How can a nanobody cover a patch of aromatic and aliphatic side chains while also satisfying the charges and exposed backbone around it? That is the problem posed by this site on a putative kinase from Micrococcales. Every structure and binding outcome here is computed, and none is measured.

Target sequence: MSSVSPATPPVRVVLLCGPAGSGKSYLARAMAREGWVRLSIDELAWEQGLRHHPLPDERLARLNEELQDRLLATVARGDDVVVDASFWSRRRREDYRSLPYPRAVEVEVWYLRTPEPVLRTRIAARTNSGPDDVALTQDVLTGFLAGFEVPTPDEGRLRVIDADEG

Starting nanobody: QVQLVESGGGLVQPGGSLRLSCAASGFTLSNYWNYWVRQAPGKGPEWLSHMSDDGSTIKYTDSVKGRFTISRDNAKNTLYLQMNSLKPDDTAVYYCVALLPDLGWSLYWGQGTQVTVSS

The predicted pose of the binder on its target:
Amino acid sequence: MSSVSPATPPVRVVLLCGPAGSGKSYLARAMAREGWVRLSIDELAWEQGLRHHPLPDERLARLNEELQDRLLATVARGDDVVVDASFWSRRRREDYRSLPYPRAVEVEVWYLRTPEPVLRTRIAARTNSGPDDVALTQDVLTGFLAGFEVPTPDEGRLRVIDADEG
Amino acid sequence: QVQLVESGGGLVQPGGSLRLSCAASGFTLSNYWNYWVRQAPGKGPEWLSHMSDDGSTIKYTDSVKGRFTISRDNAKNTLYLQMNSLKPDDTAVYYCVALLPDLGWSLYWGQGTQVTVSS
């Protein structure tokens, strides 16, 4: 006999999905002002003193484990939560959907779909030049962005947000 | 302490082959997306190929499809580019790049290796 649907609605978990420059942090901060708990992988890295890359393997693993631990603890408190990370890969999105949540959850990926020229401009502003001042041209940035695995509905609940919906 | 070191470049005649290596030390390549980029004299850099962190996705730019093959040996922590049927237009400095999409879009570049294709 399965339990009857509770009077308490499931905890909402939103995974923000998009490359750097897609506007994830802006949206996540707006959600936080409306009562969502915001978990940010960049802020967690800053808290742990992680200032330069590439990171040692142990540090990267610990960072990812801490993000998951904080997510599970937030859900245990019954708080709706937005996870501000790239969720660039399908595997990472699938892993987060299948975490051992301590309560009933509704997990949804929100894909922030930003026009590619805007992404390229924002990423170029954030990214170091290559050796010998190799310029990060639009063509090279397009190639780097080709690694992004666009989410699809067969993964689970998905919401697509265009940049001008903010 | 952290390094990406390309090797295997050199002078080769048109139609020849080279295998480039990119050895990483101080971090594990398969935690990152791995890319090959080249820059020919007087031109902007050109993306050539990438492999996803777990190796499940591989892509190539059109100009190298069928001639170049990206691969990685995780036990040696080394990325490879096998380049066949080389043309003078392939003359360039070749770079490997490790990308972590989170944490501010972190790119880490090797120093490059020169490939020259000429008779």
């Amino acid at each position: 006999m399965s339990s009857v649907s509770p009077a308490t609605p499931p905890v909402r978990v939103v995974l923000l999905c998009g490359p750097a420059g897609s506007g994830k942090s802006y949206l996540a901060r707006a959600m936080a002002r409306e009562g969502w708990v915001r978990l940010s992988i960049d802020e967690l890295a800053w808290e742990q003193g992680l200032r330069h890359h590439p990171l040692p393997d142990e540090r990267l693993a610990r960072l990812n484990e801490e993000l998951q631990d904080r997510l599970l603890a937030t859900v245990a408190r019954g708080d709706d939560v937005v996870v501000d990370a790239s969720f660039w890969s399908r595997r990472r999105r699938e892993d987060y959907r299948s975490l051992p949540y301590p309560r009933a959850v509704e997990v949804e990926v929100w894909y922030l779909r930003t026009p590619e020229p805007v992404l390229r401009t924002r990423i170029a502003a954030r990214t170091n030049s290559g050796p010998d001042d190799v310029a990060l041209t639009q063509d090279v940035l397009t190639g780097f962005l080709a690694g992004f695995e666009v989410p699809t509905p067969d993964e689970g609940r998905l919401r697509v947000i265009d940049a001008d919906e903010g | 302490q952290v390094q990406l070191v390309e090797s295997g470049g050199g002078l080769v005649q048109p139609g020849g082959s080279l295998r480039l290596s990119c050895a990483a030390s101080g971090f594990t390549l398969s935690n990152y997306w791995n890319y090959w980029v080249r820059q020919a004299p007087g031109k902007g850099p050109e993306w050539l190929s990438h492999m996803s962190d777990d190796g499940s996705t591989i892509k190539y730019t059109d100009s190298v499809k069928g001639r170049f093959t990206i691969s990685r040996d995780n036990a040696k922590n080394t990325l490879y580019l096998q380049m066949n049927s080389l043309k003078p237009d392939d003359t360039a400095v070749y770079y490997c790049v490790a990308l972590l999409p989170d944490l501010g879009w972190s790119l880490y570049w090797g120093q490059g290796t020169q490939v020259t294709v000429s008779s």

Residues are numbered sequentially along each chain, without an antibody numbering scheme. At the start, the binder's CDR3 loop lies against target Trp88 and Phe144, CDR1 reaches Pro54 and Asp57, and CDR2 meets Arg91 and Gly147. Each mutant is compared with the parent sequence, meaning the best design so far.

What happens when T57N in CDR2 is combined with L107K in CDR3?

Prediction: The mutant ranks about the same, and neither swap is kept. Binder Thr57 only grazes target Glu149, whereas Asn57 hydrogen-bonds to it and to the Gly147 backbone. Binder Lys107 retains leucine's contacts with target Leu136 and Phe144 but leaves Thr127. Gains and losses may cancel.

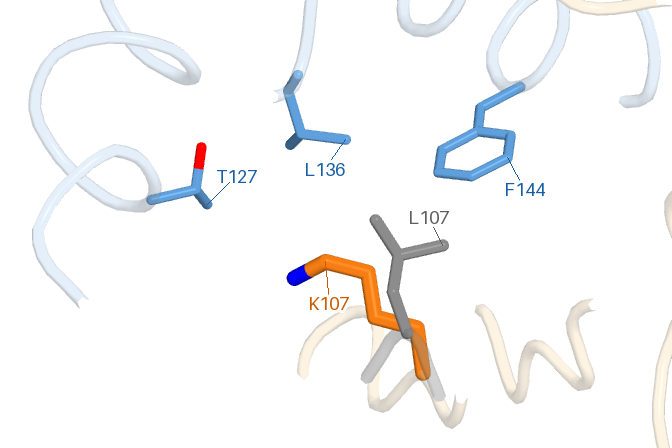
L107K beside target Thr127, Leu136 and Phe144, with the old side chain gray, the new one orange and target residues blue. Only one of the repeated predictions is pictured each time, with dashes for its possible hydrogen bonds; only those that persist from model to model count as bonds in the text.

How does the binder respond to W105L in CDR3?

Prediction: Predicted binding is essentially unchanged, so Trp105 stays. The smaller leucine still reaches target Trp88, Ile123 and Thr127 but gives up Ala20, Phe144 and Leu145. The full reach of the indole ring appears unnecessary.

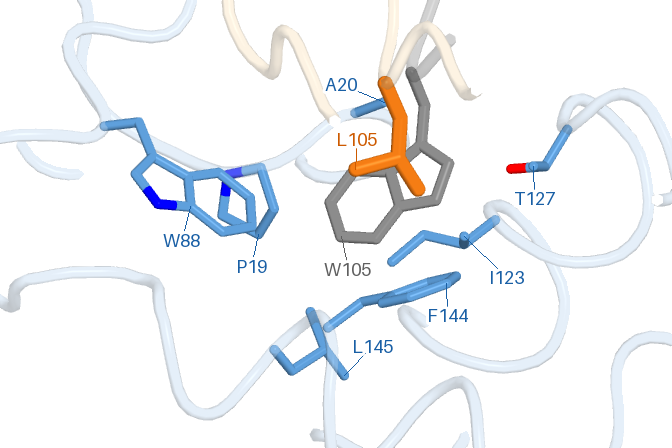
W105L among target Ala20, Trp88, Ile123, Thr127 and Phe144.

What do G26F and T28S do together in CDR1?

Prediction: This mutant ranks better and becomes the parent sequence. Binder Gly26 has no stable contact, while Phe26 brushes target Leu55 and Pro56. Binder Ser28 preserves threonine's backbone and side-chain hydrogen bonds to target Asp57. Extra nonpolar coverage may help, but the new contact is faint and neither swap is tested alone.

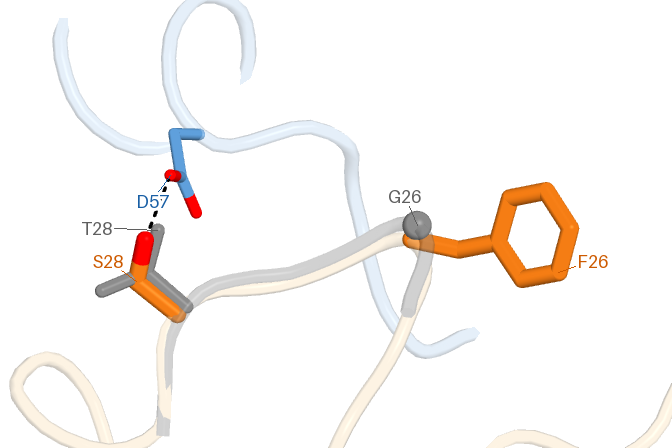
G26F and T28S with target Asp57.

Where does H50V, in CDR2, leave the design?

Prediction: Predicted binding is stronger, and Val50 is carried forward. Histidine contacts target Ala146 and Gly147, and valine keeps only Gly147. Nearby, however, binder Tyr35 gains contact with target Gly143, and the binder Trp47 backbone hydrogen-bonds to target Asp139. A compact side chain may let its neighbours settle against this helix.

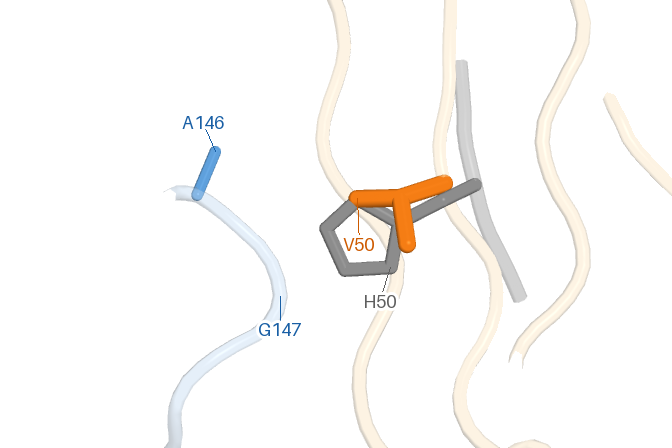
H50V next to target Ala146 and Gly147.

What follows from enlarging a CDR1 ring with Y32W?

Prediction: The ranking hardly moves, and Tyr32 remains. Tyrosine lightly touches target Pro54 and Leu55, while tryptophan finds no lasting partner. Elsewhere, contacts with target Leu60 disappear as CDR2 gains hydrogen bonds to target Glu149, possibly an even trade.

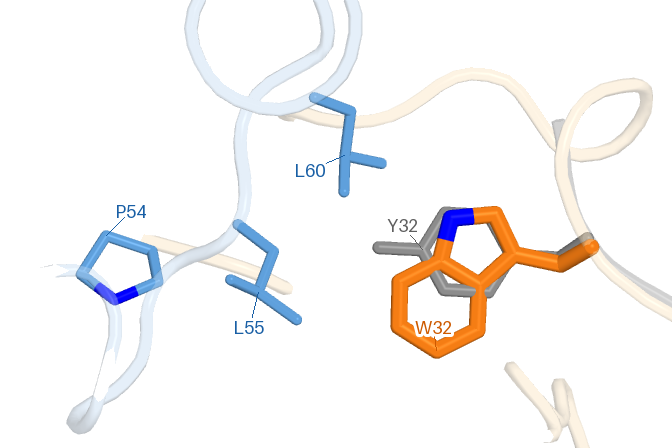
Y32W near target Pro54, Leu55 and Leu60.

How does an aliphatic swap in CDR1, F27L, fare?

Prediction: It ranks level with the parent sequence and is set aside. Binder Phe27 rests against target Pro54, whereas leucine merely skims Asp57. Aromatic rings often pair well with proline, but this particular pairing seems dispensable.

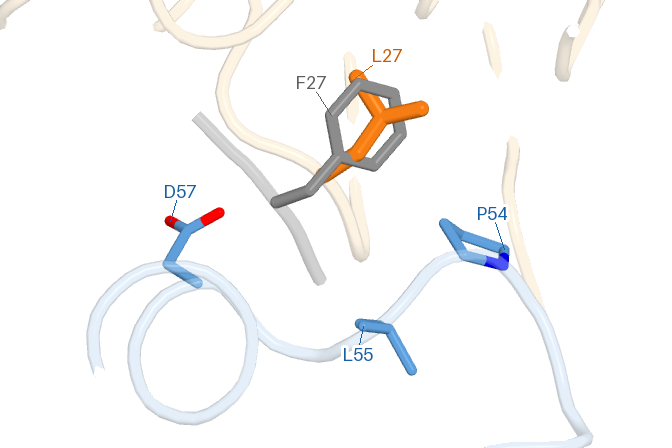
F27L near target Pro54, Leu55 and Asp57.

What about F27W at the same position?

Prediction: Modelled binding is again about the same, so Phe27 is retained. Tryptophan lies against target Pro54 as phenylalanine does. Together with leucine, this suggests a position that accepts hydrophobic side chains of several sizes.

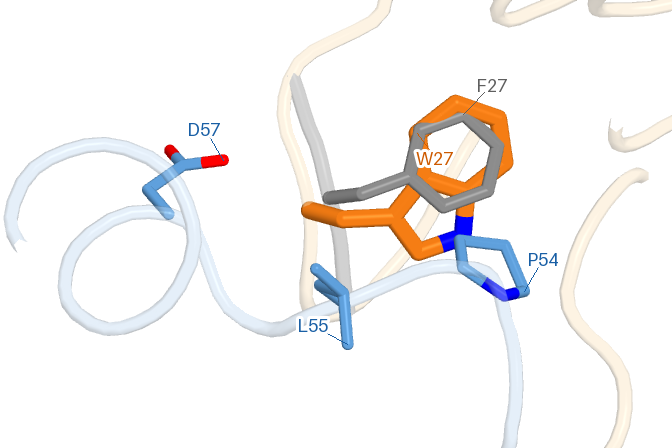
F27W alongside target Pro54, Leu55 and Asp57.

What is the effect of S52H in CDR2?

Prediction: The mutant ranks worse and is dropped. Binder Ser52 just reaches target Glu149, while histidine presses against it and hydrogen-bonds to the Gly147 backbone. Meanwhile binder Val50 loses target Gly147, and binder Trp105 loses its hydrogen bond to target Thr127. The larger ring may make its own contacts at the expense of the surrounding fit.

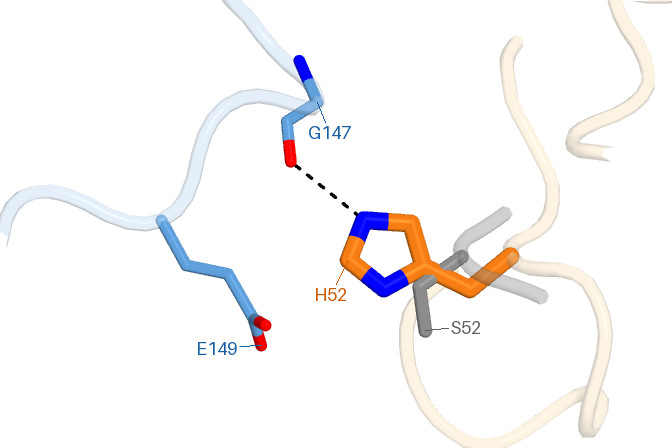
S52H beside target Gly147 and Glu149.

What happens when D54F replaces a CDR2 carboxylate with an aromatic ring?

Prediction: Binding is predicted to be stronger, and Phe54 joins the parent sequence. Binder Asp54 forms a salt bridge with target Arg91; phenylalanine gives up the bridge but stays against the arginine. Binder Ser52 and Thr57 also gain contacts with target Glu149, although binder Asp102 loses its salt bridge to target Arg92. A ring can lie favorably along arginine and costs less to remove from water than a carboxylate, which may explain the gain.

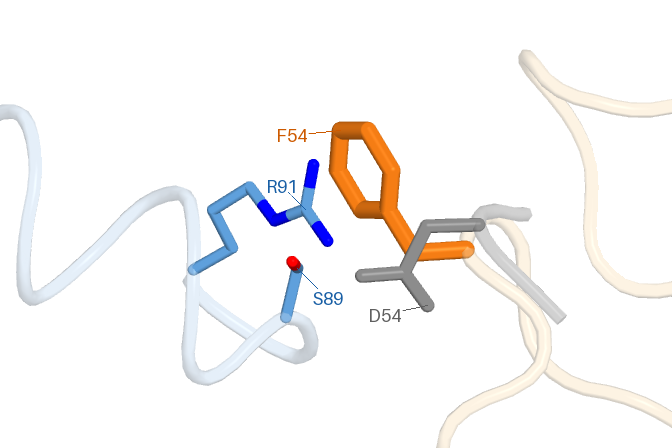
D54F with target Ser89 and Arg91.

How does reversing the neighbouring charge with D53R turn out?

Prediction: It ranks far worse, and Asp53 stays. Binder Asp53 sits near the like charge of target Glu149, so arginine might seem a natural partner. Yet Arg53 makes no stable contact, and the nanobody shifts on the target. Binder Trp33 and Tyr35 lose their hydrogen bonds to the target backbone at Gly147 and Phe144, respectively. The damage probably comes from this wider rearrangement.

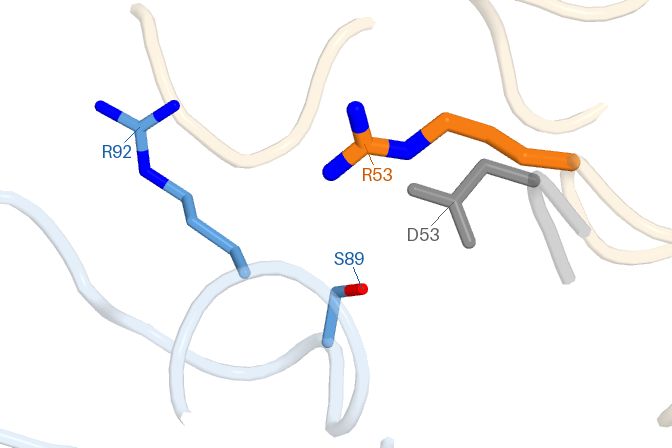
D53R with target Ser89 and Arg92.

What does shrinking a CDR1 side chain with W33S do?

Prediction: Predicted binding is weaker, so the parent sequence stands. Binder Trp33 spans target Trp88, Ser89 and Gly147 and hydrogen-bonds to the Gly147 backbone. Serine only brushes Trp88 and Gly147. It is probably too short to replace an indole that supplies both a broad surface and a hydrogen-bond donor.

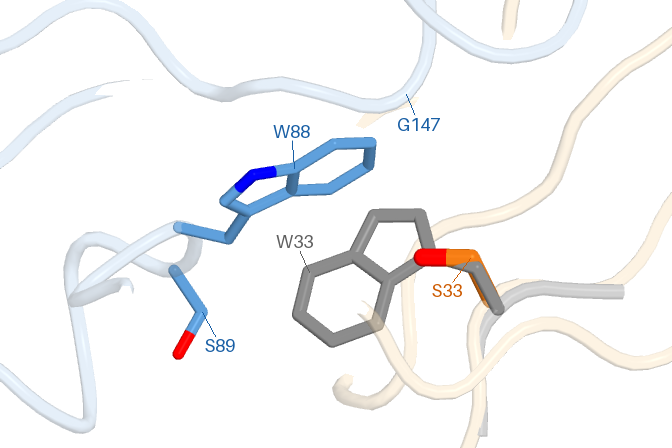
W33S among target Trp88, Ser89 and Gly147.

How do the CDR3 swaps V97N and W105F perform together?

Prediction: The pair ranks far worse and is discarded. Binder Val97 contacts target Phe144, while Asn97 has no steady partner. Binder Phe105 meets target Ala20 and Leu136 but loses tryptophan's contacts with Trp88, Ile123, Thr127 and Phe144. Because leucine is tolerated at 105, a polar amide in valine's nonpolar setting is a plausible cause, but the swaps are not separated.

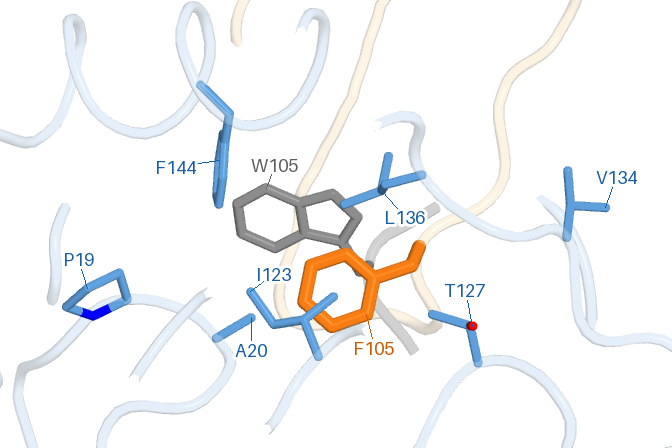
W105F among target Ala20, Ile123, Thr127, Leu136 and Phe144.

What comes of placing methionine in both CDR2 and CDR3, with T57M and L107M?

Prediction: Computed binding is weaker, and neither swap is adopted. Binder Met57 touches target Gly147 and Glu149 but lacks threonine's hydrogen bond to Glu149, and binder Ser52 loses its bond there too. Binder Met107 adds target Leu136 to leucine's contacts with Thr127 and Phe144. Depriving the carboxylate of polar partners may outweigh the added packing, though either swap could contribute.

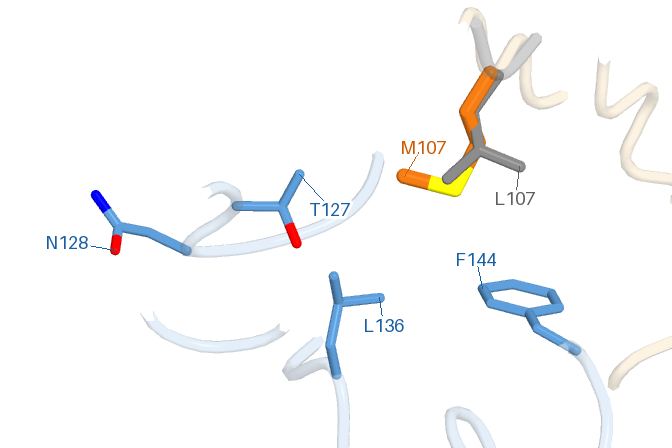
L107M near target Thr127, Asn128, Leu136 and Phe144.

Where does a CDR3 mutant carrying L100K and S106L rank?

Prediction: It comes out about even, leaving the parent sequence unchanged. Binder Leu100 has no lasting contact, and lysine brings a positive charge near target Arg92. Binder Leu106 sits more fully against target His53 than serine does, while binder Asp102 loses its hydrogen bonds to target Ser86. Better packing may offset these polar costs.

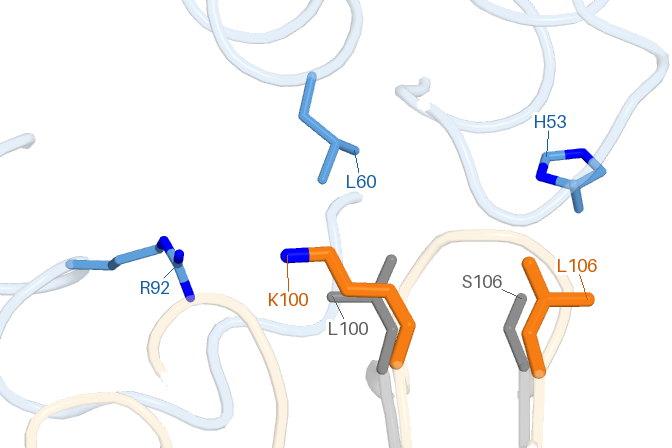
L100K and S106L with target His53, Leu60 and Arg92.

What happens when W105G removes a CDR3 side chain altogether?

Prediction: Predicted binding holds roughly steady, and the swap is not kept. Binder Trp105 contacts target Ala20, Trp88, Ile123 and Phe144 and hydrogen-bonds to Thr127, whereas glycine only grazes Thr127. The contacts do not explain why so large a loss is tolerated.

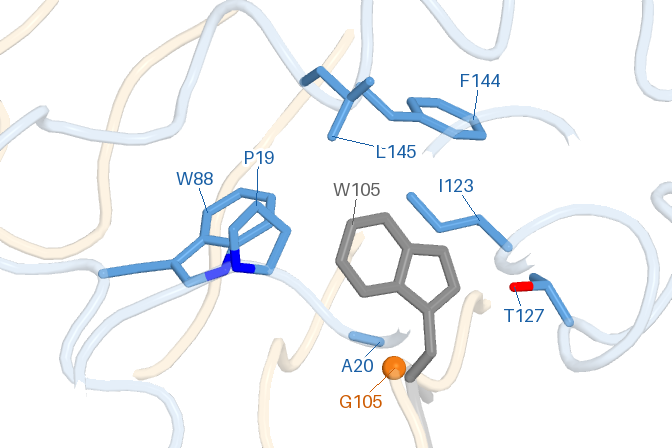
W105G among target Ala20, Trp88, Ile123, Thr127 and Phe144.

The best design carries G26F, T28S, H50V and D54F. It ranks far better than the starting nanobody, and its interface is predicted with confidence.

Final sequence: QVQLVESGGGLVQPGGSLRLSCAASFFSLSNYWNYWVRQAPGKGPEWLSVMSDFGSTIKYTDSVKGRFTISRDNAKNTLYLQMNSLKPDDTAVYYCVALLPDLGWSLYWGQGTQVTVSS

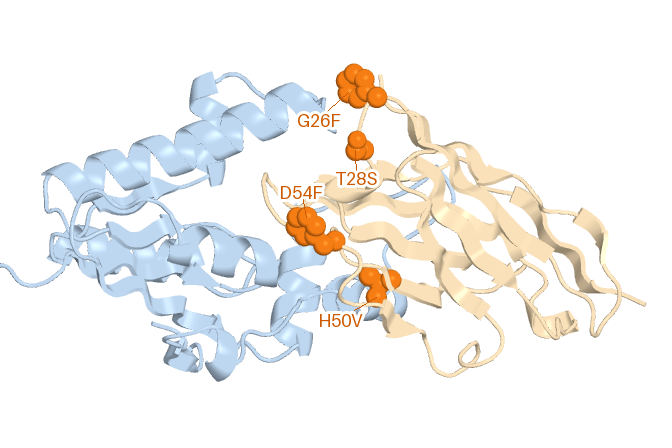
The whole final complex, with the target pale blue, the binder pale orange and the side chains changed by G26F, T28S, H50V and D54F as orange spheres.

For this target, the predictions favor a hydrophobic centre edged with hydrogen bonds. Binder Trp33, Leu99 and Pro101 cover target Trp88, while binder Tyr35, Val97 and Leu107 cover target Phe144. Of these, only Trp33 is tested alone, and the result supports a large aromatic able to bond to the target backbone. Binder Asp102, Leu103 and framework residues such as Trp47 and Trp109 extend the modelled interface but are untested.

In CDR2, the predictions favor compact valine at 50, an aromatic ring at 54 against target Arg91, and small hydroxyl side chains at 52 and probably 57, facing target Glu149. In CDR1, they favor Phe26 and Ser28 as a pair, with the ring by target Pro54 and Pro56 and the hydroxyl bonded to Asp57. Binder positions 27, 32 and 105 tolerate the single swaps tried, even though Trp105 looks central. The predictions argue against histidine at 52, arginine at 53, serine at 33, and the combinations V97N with W105F and T57M with L107M.